Substitutions in a minibinder against a cupin type-2 domain-containing protein

The target is a cupin type-2 domain-containing protein: MNPIAASALTLSLLAGEVQASENPRVSVTPNGSQPSARGPADWFTGTVRVDAPFKGSDEARVSGATVTFEPGARTAWHTHPLGQTLIVTAGAGYVQEWGQPVREIRPGDTVWIAPGAKHWHGAAATTAMTHIAIAEVLDGKVVEWMEQVSAEQYPQID

The starting binder is: MSEKKEKRIELVAFFDEEGKITRMITREFNVEPQDVFAVLFALNGAKNKEKLKKAFEEISKELGGEAEIIEKPKELRLILRLPN

In silico complex, binder last:
Amino acid sequence: MNPIAASALTLSLLAGEVQASENPRVSVTPNGSQPSARGPADWFTGTVRVDAPFKGSDEARVSGATVTFEPGARTAWHTHPLGQTLIVTAGAGYVQEWGQPVREIRPGDTVWIAPGAKHWHGAAATTAMTHIAIAEVLDGKVVEWMEQVSAEQYPQID
Amino acid sequence: MSEKKEKRIELVAFFDEEGKITRMITREFNVEPQDVFAVLFALNGAKNKEKLKKAFEEISKELGGEAEIIEKPKELRLILRLPN
Repeated sequence: MNPIAASALTLSLLAGEVQASENPRVSVTPNGSQPSARGPADWFTGTVRVDAPFKGSDEARVSGATVTFEPGARTAWHTHPLGQTLIVTAGAGYVQEWGQPVREIRPGDTVWIAPGAKHWHGAAATTAMTHIAIAEVLDGKVVEWMEQVSAEQYPQID
Repeated sequence: MSEKKEKRIELVAFFDEEGKITRMITREFNVEPQDVFAVLFALNGAKNKEKLKKAFEEISKELGGEAEIIEKPKELRLILRLPN
């Protein structure tokens, strides 16, 4: 028995009964398939690397990336119109809301920053930090950048 | 219902009395992150309105887009429309 003949019959039956979508609804972006970007010095202090950026399709408003801060590196003060989630994946860092104490963050922590809360985040002084950042787009807007976090505002090593 | 959507990057810069940038809002419509990063890097270090306008016009041309600049006394709105 020639299996080619059975395969041809199977293909004919499948073609007659199934219409496969030409626009698959699930996609995978392999790690390392997108180039790294640097965080611009106007809105970051120190060396910051952005990897694996993503955005939702169609009506979805999600966006995000993986962000790595070298020791001492941090964002400027900023807000997100619909808030921001950070998921810390490596190292040690800080997050701070304007007018509140600095909070340490470590791998496994989930940080929620409410819509409009002025805040910053970054690495500890002596070790790098990596987190996933996730935010939603509101009418195109994701972020409002403000002033840099000064050396006096940044937690000092004693 | 699928439709062609305009690819656009908008930035609004705000300035203090000394002409220094104090805030920046970004809006992104149907653009890839690489284009947004390219714009932000091109504007990096532009410390006043004139430098910001010049840098924006240069990167808009480099990306093959059309720049629109709307200037107010303490505000600069930068609009880049990219080809589909």

Every structure and binding outcome here comes from a computed prediction rather than a measurement.

Could glutamine in place of the binder's Glu28 boost affinity for the target? No, predicted binding stays about level, and the starting design remains the parent sequence. The salt bridge to target Lys55 disappears, as does binder Phe41's contact with target Arg38, but the backbone hydrogen bond to target Gly140 survives. The salt bridge therefore seems dispensable.

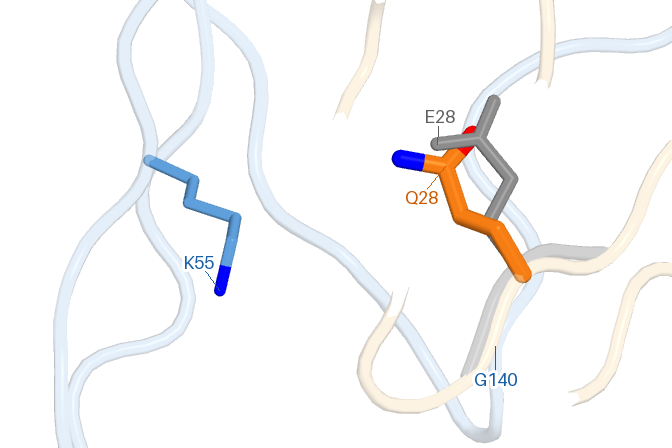
Glutamine (orange) in place of binder Glu28 (gray), with target Lys55 and Gly140 (blue). The close-ups each come from a single predicted structure, whose polar contacts are dashed; the text follows the consensus of the predictions, so the two can differ.

Should we expect arginine in place of binder Met24, valine in place of Ile25, leucine in place of Phe41 and tryptophan in place of Asn44 to leave binding intact, or change it? Predicted binding changes greatly for the worse. The original residues touch target Trp43, Trp145, Lys141, Glu144 and the loop from Arg38 to Asp42. This design cannot be placed reliably on the target, and no single substitution can be blamed.

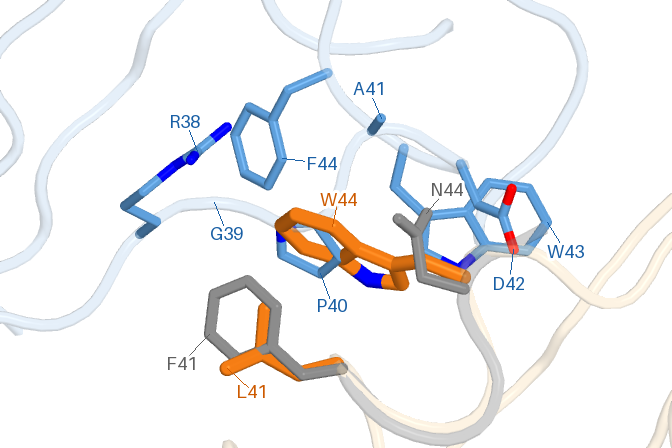
Tryptophan and leucine in place of binder Asn44 and Phe41, overlaid on the parent's pose beside target Arg38 through Phe44.

What is the net effect of glutamine in place of binder Phe41? A predicted gain in binding, and this design becomes the parent sequence. Phenylalanine rests against target Arg38 from the binder's helix, whereas glutamine hydrogen-bonds to that residue's backbone. A polar amide probably suits this loop better than a hydrophobic ring.

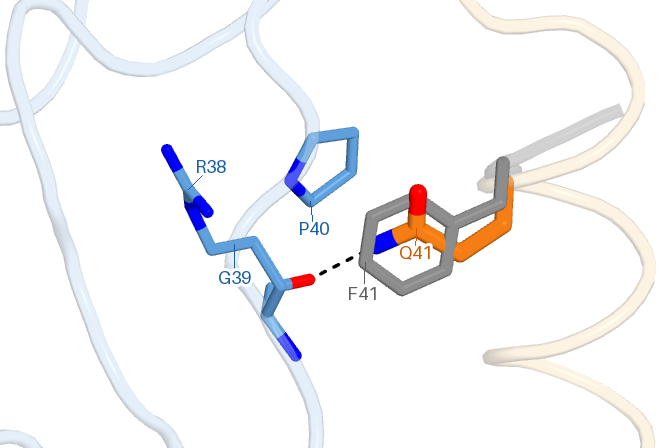
Glutamine in place of binder Phe41, with target Arg38, Gly39 and Pro40.

Could glutamine in place of binder Arg27 strengthen binding? No, it is predicted to weaken it. Both side chains lie against target Gly140 and Lys141, and glutamine even adds a hydrogen bond to the backbone of target Asp139, so the contacts do not explain the loss.

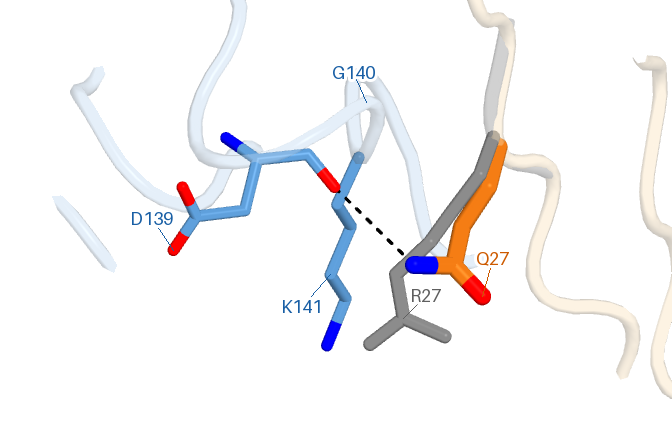
Glutamine in place of binder Arg27, with target Asp139, Gly140 and Lys141.

Does valine in place of binder Phe29 preserve binding, or alter it? Modelled binding becomes much worse. Phenylalanine, on the binder's second strand, covers target Asp139 and Gly140, while valine only grazes Gly140. The smaller side chain seems unable to reach across this loop.

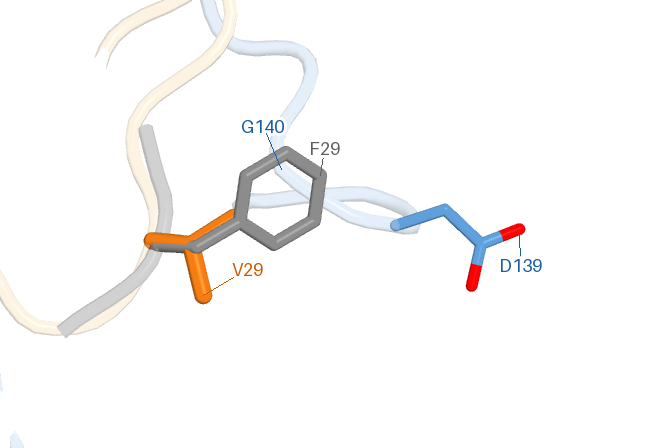
Valine in place of binder Phe29, with target Asp139 and Gly140.

What happens to binding overall with methionine in place of binder Asn44? A large loss is predicted. This loop residue still sits against target Pro40 and Ala41, but its hydrogen bonds to the backbone of target Ala41 and Asp42 vanish. Nonpolar contact apparently cannot replace them.

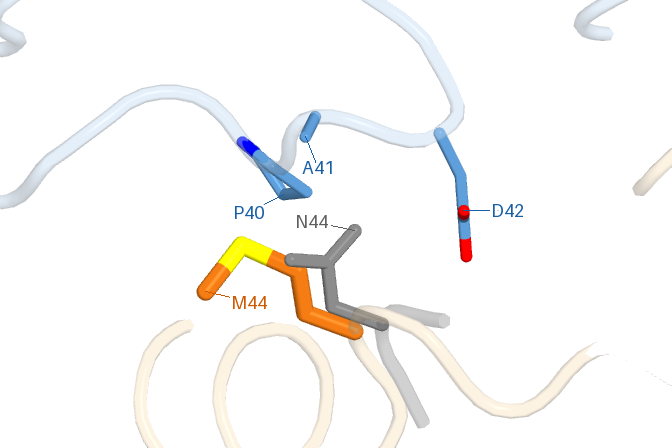
Methionine in place of binder Asn44, with target Pro40, Ala41 and Asp42.

Could aspartate in place of binder Asn44 raise affinity? Yes, predicted binding improves, and the substitution joins the parent sequence. Aspartate keeps the contact with target Pro40 and Ala41 and the hydrogen bonds to the Ala41 and Asp42 backbone. Its carboxylate may accept these bonds more strongly, outweighing the nearby negative charge of target Asp42.

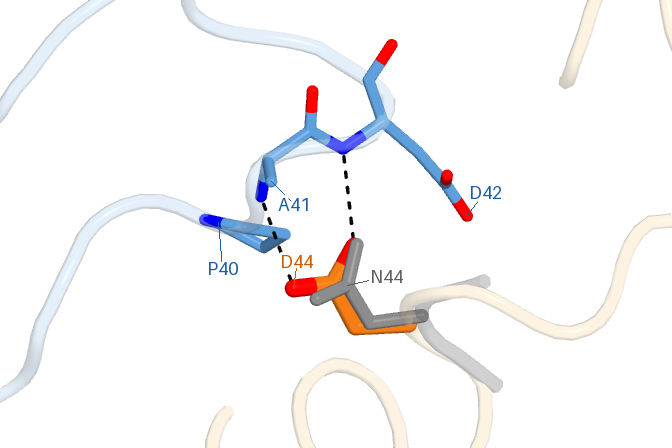
Aspartate in place of binder Asn44, with target Pro40, Ala41 and Asp42.

Should binding hold or shift with methionine in place of binder Arg27, asparagine in place of Phe37, valine in place of Leu40 and leucine in place of Asp44? It is predicted to fall steeply, and no reliable bound arrangement emerges. In the parent, binder Phe37 meets target Ala37, Val50 and Pro53, a nonpolar patch that asparagine may suit poorly. Leucine also cannot make aspartate's side-chain hydrogen bonds, though the effects cannot be separated here.

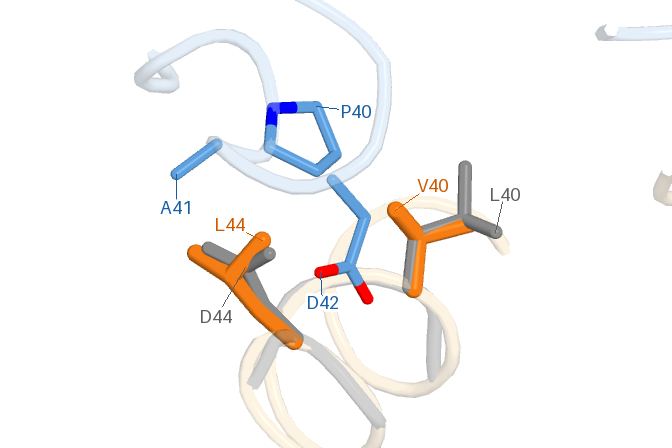
Leucine and valine in place of binder Asp44 and Leu40, overlaid on the parent's pose beside target Pro40, Ala41 and Asp42.

What is the net result of tyrosine in place of binder Phe29? Essentially no predicted change, so phenylalanine stays. Tyrosine keeps the ring against target Asp139 and Gly140 and adds a hydrogen bond to the Asp139 backbone, while binder Thr26 gains contacts with target Val142 and Val143. Considering valine's result too, the ring seems to matter more than the hydroxyl.

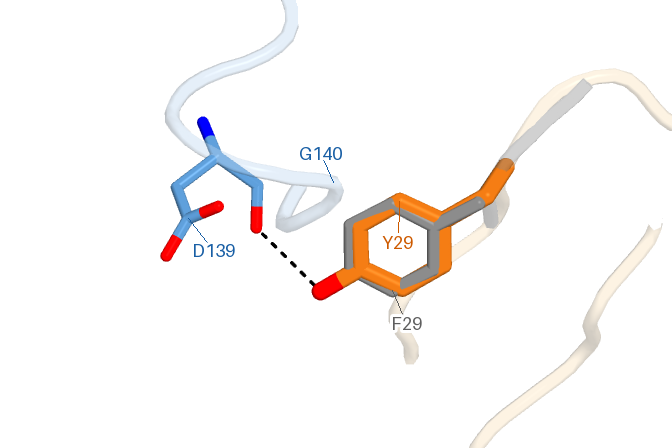
Tyrosine in place of binder Phe29, with target Asp139 and Gly140.

Could glutamine in place of binder Thr26 tighten binding? Yes, computed binding improves, and this design becomes the parent sequence. The backbone pairing with target Val143 extends to Val142, glutamine leans on Val143, and binder Glu28 now meets target Val142. The gain may reflect a closer fit between the two strands, although similar added contacts bring no benefit in the preceding design.

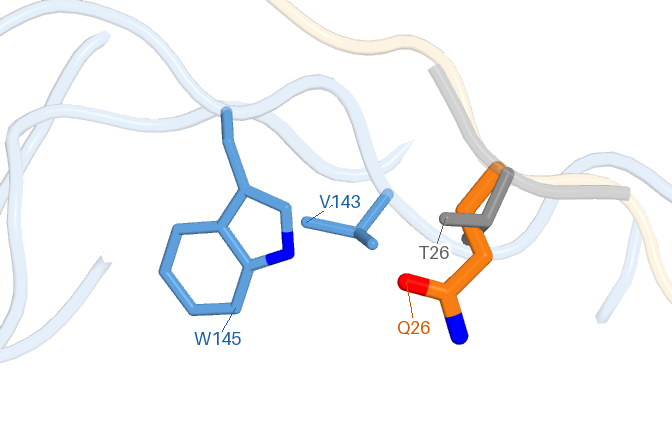
Glutamine in place of binder Thr26, with target Val143 and Trp145.

Should we expect alanine in place of binder Ile25, isoleucine in place of both Glu32 and Ala46, and asparagine in place of Phe37 to leave binding intact, or change it? The predicted change is for the worse. Alanine still touches target Glu144 but loses Lys141, and asparagine only brushes target Ala37 and Arg38, giving up Val50 and Pro53. Neither new isoleucine makes much contact. The lost packing plausibly outweighs gains such as a salt bridge from binder Lys47 to target Asp42, but no substitution is tested alone.

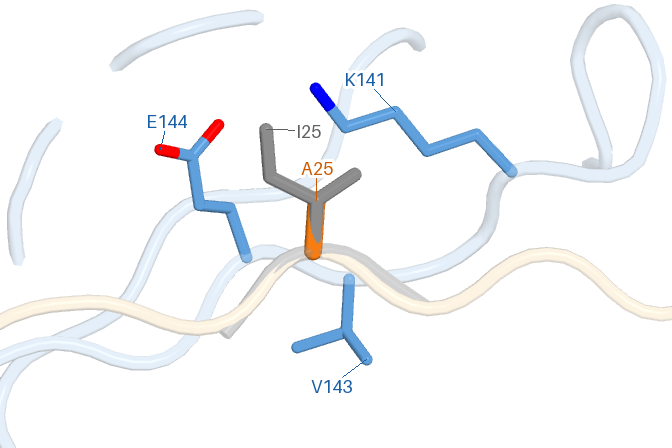
Alanine in place of binder Ile25, with target Lys141, Val143 and Glu144.

What is the combined effect of histidine in place of both binder Thr22 and Gly45, glutamate in place of Arg27 and arginine in place of Glu28? A net loss in predicted binding. The swapped charges keep their contacts with target Gly140, Lys141 and Val142, and binder position 22 remains peripheral. The backbone hydrogen bond from binder Gly45 to target Asp42 disappears, which is one possible cause.

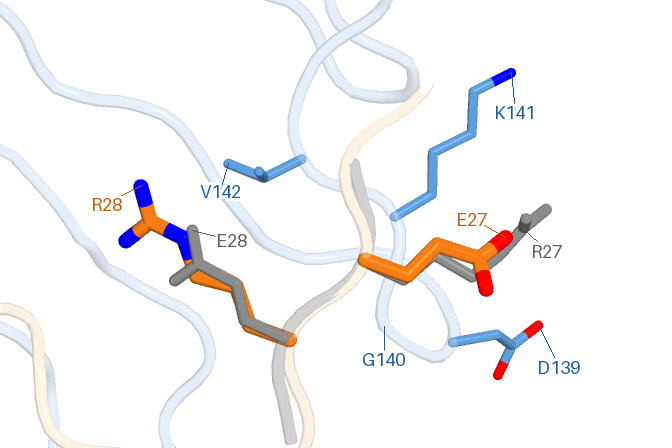
Arginine and glutamate in place of binder Glu28 and Arg27, with target Asp139 through Val142.

Could leucine in place of binder Asp44, on its own, boost binding? No, predicted binding drops sharply. Like methionine, leucine retains contact with target Pro40 and Ala41 but forfeits the hydrogen bonds to the Ala41 and Asp42 backbone. Both results suggest that this site needs a short, polar hydrogen-bond acceptor.

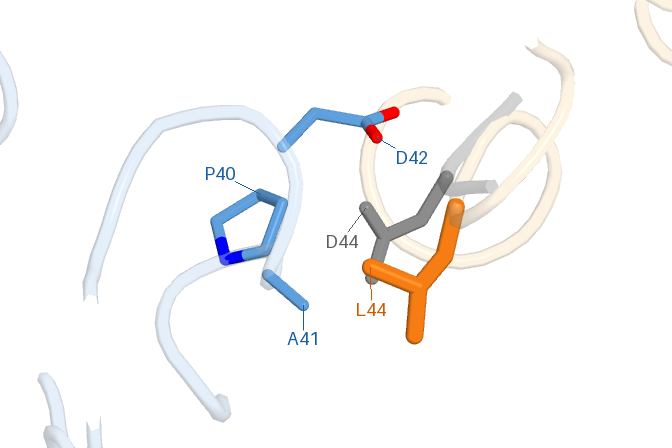
Leucine in place of binder Asp44, with target Pro40, Ala41 and Asp42.

Does binding hold or change with tyrosine in place of each of binder Ala13, Arg27 and Pro33, plus aspartate in place of Glu28? It is predicted to change for the better, and all four enter the parent sequence. Binder Tyr33 keeps proline's contact with target Pro53, and also reaches target Phe54 and hydrogen-bonds to its backbone. Binder Tyr27 and Asp28 preserve their predecessors' contacts, while Tyr13 skims target Trp43. Elsewhere, binder Gln26 settles against target Val142 and binder Lys47 forms a salt bridge with target Asp42, while binder Ile21 and Phe37 lose touch with target Trp43 and Val50, respectively. The credit belongs to the set as a whole.

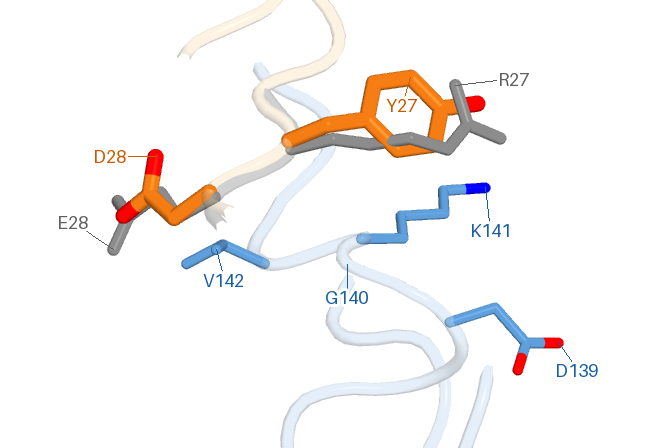
Tyrosine and aspartate in place of binder Arg27 and Glu28, with target Asp139 through Val142.

What is the net effect of glutamine in place of binder Leu43? Little or none is predicted, and leucine stays. Either residue on the helix makes only glancing contact with target Asp42, which probably explains the tolerance.

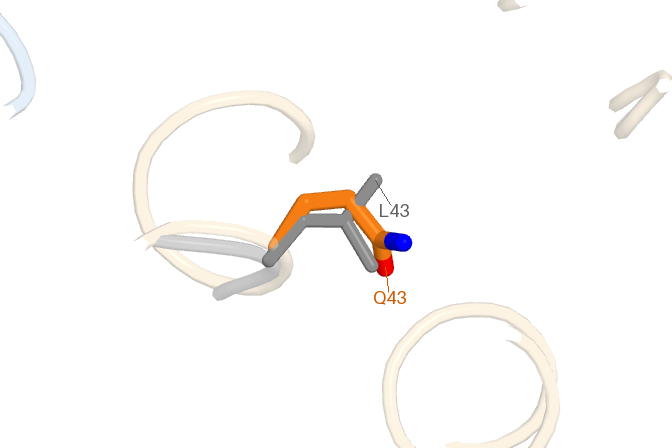
Glutamine in place of binder Leu43, with no target residue near enough to show.

Could methionine in place of binder Leu40 improve affinity? No, modelled binding stays about level, and the parent sequence is unchanged. Methionine fits more closely against target Pro40 than leucine does, but the extra contact appears to add little.

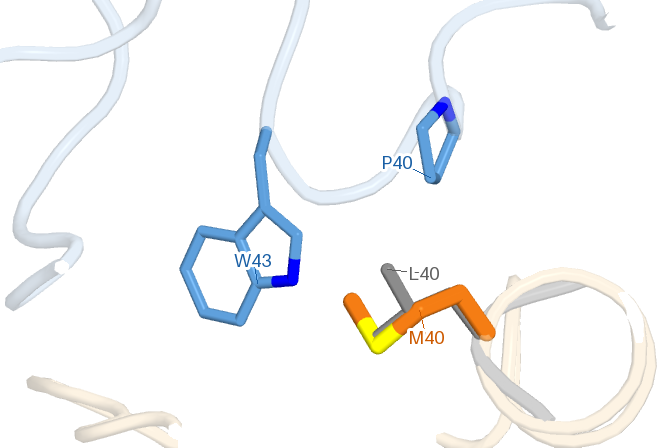
Methionine in place of binder Leu40, with target Pro40 and Trp43.

The best design overall carries Tyr13, Gln26, Tyr27, Asp28, Tyr33, Gln41 and Asp44. Its interface is modelled with confidence, and its predicted binding is far better than that of the starting design.

Its sequence is: MSEKKEKRIELVYFFDEEGKITRMIQYDFNVEYQDVFAVLQALDGAKNKEKLKKAFEEISKELGGEAEIIEKPKELRLILRLPN

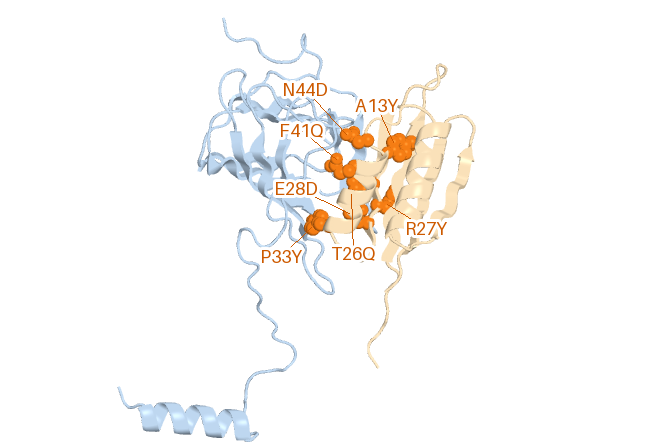
The final complex, with the target pale blue, the binder pale orange and side chains that differ from the start as orange spheres.

The predictions favor a binder whose second strand pairs its backbone with the target between Gly140 and Trp145. Along that strand, they prefer glutamine to threonine at position 26 and an aromatic ring at 29, against target Asp139 and Gly140. Binder Arg23 forms a salt bridge with target Glu144, and Met24 and Ile25 supply nonpolar contact, though none is tested alone. Facing the target loop from Arg38 to Asp42, the predictions favor polar side chains that bond to its backbone: glutamine at binder position 41 and aspartate at 44, which in the final design also forms a salt bridge with target Arg38.

With less certainty, because the evidence comes from combined substitutions, they favor aromatic residues at binder positions 33 and 37, near target Pro53, along with tyrosine at 27 and glycine at 45. They argue against methionine or leucine at binder position 44, valine at 29 and glutamine at 27, and against assuming that an added contact will improve predicted binding.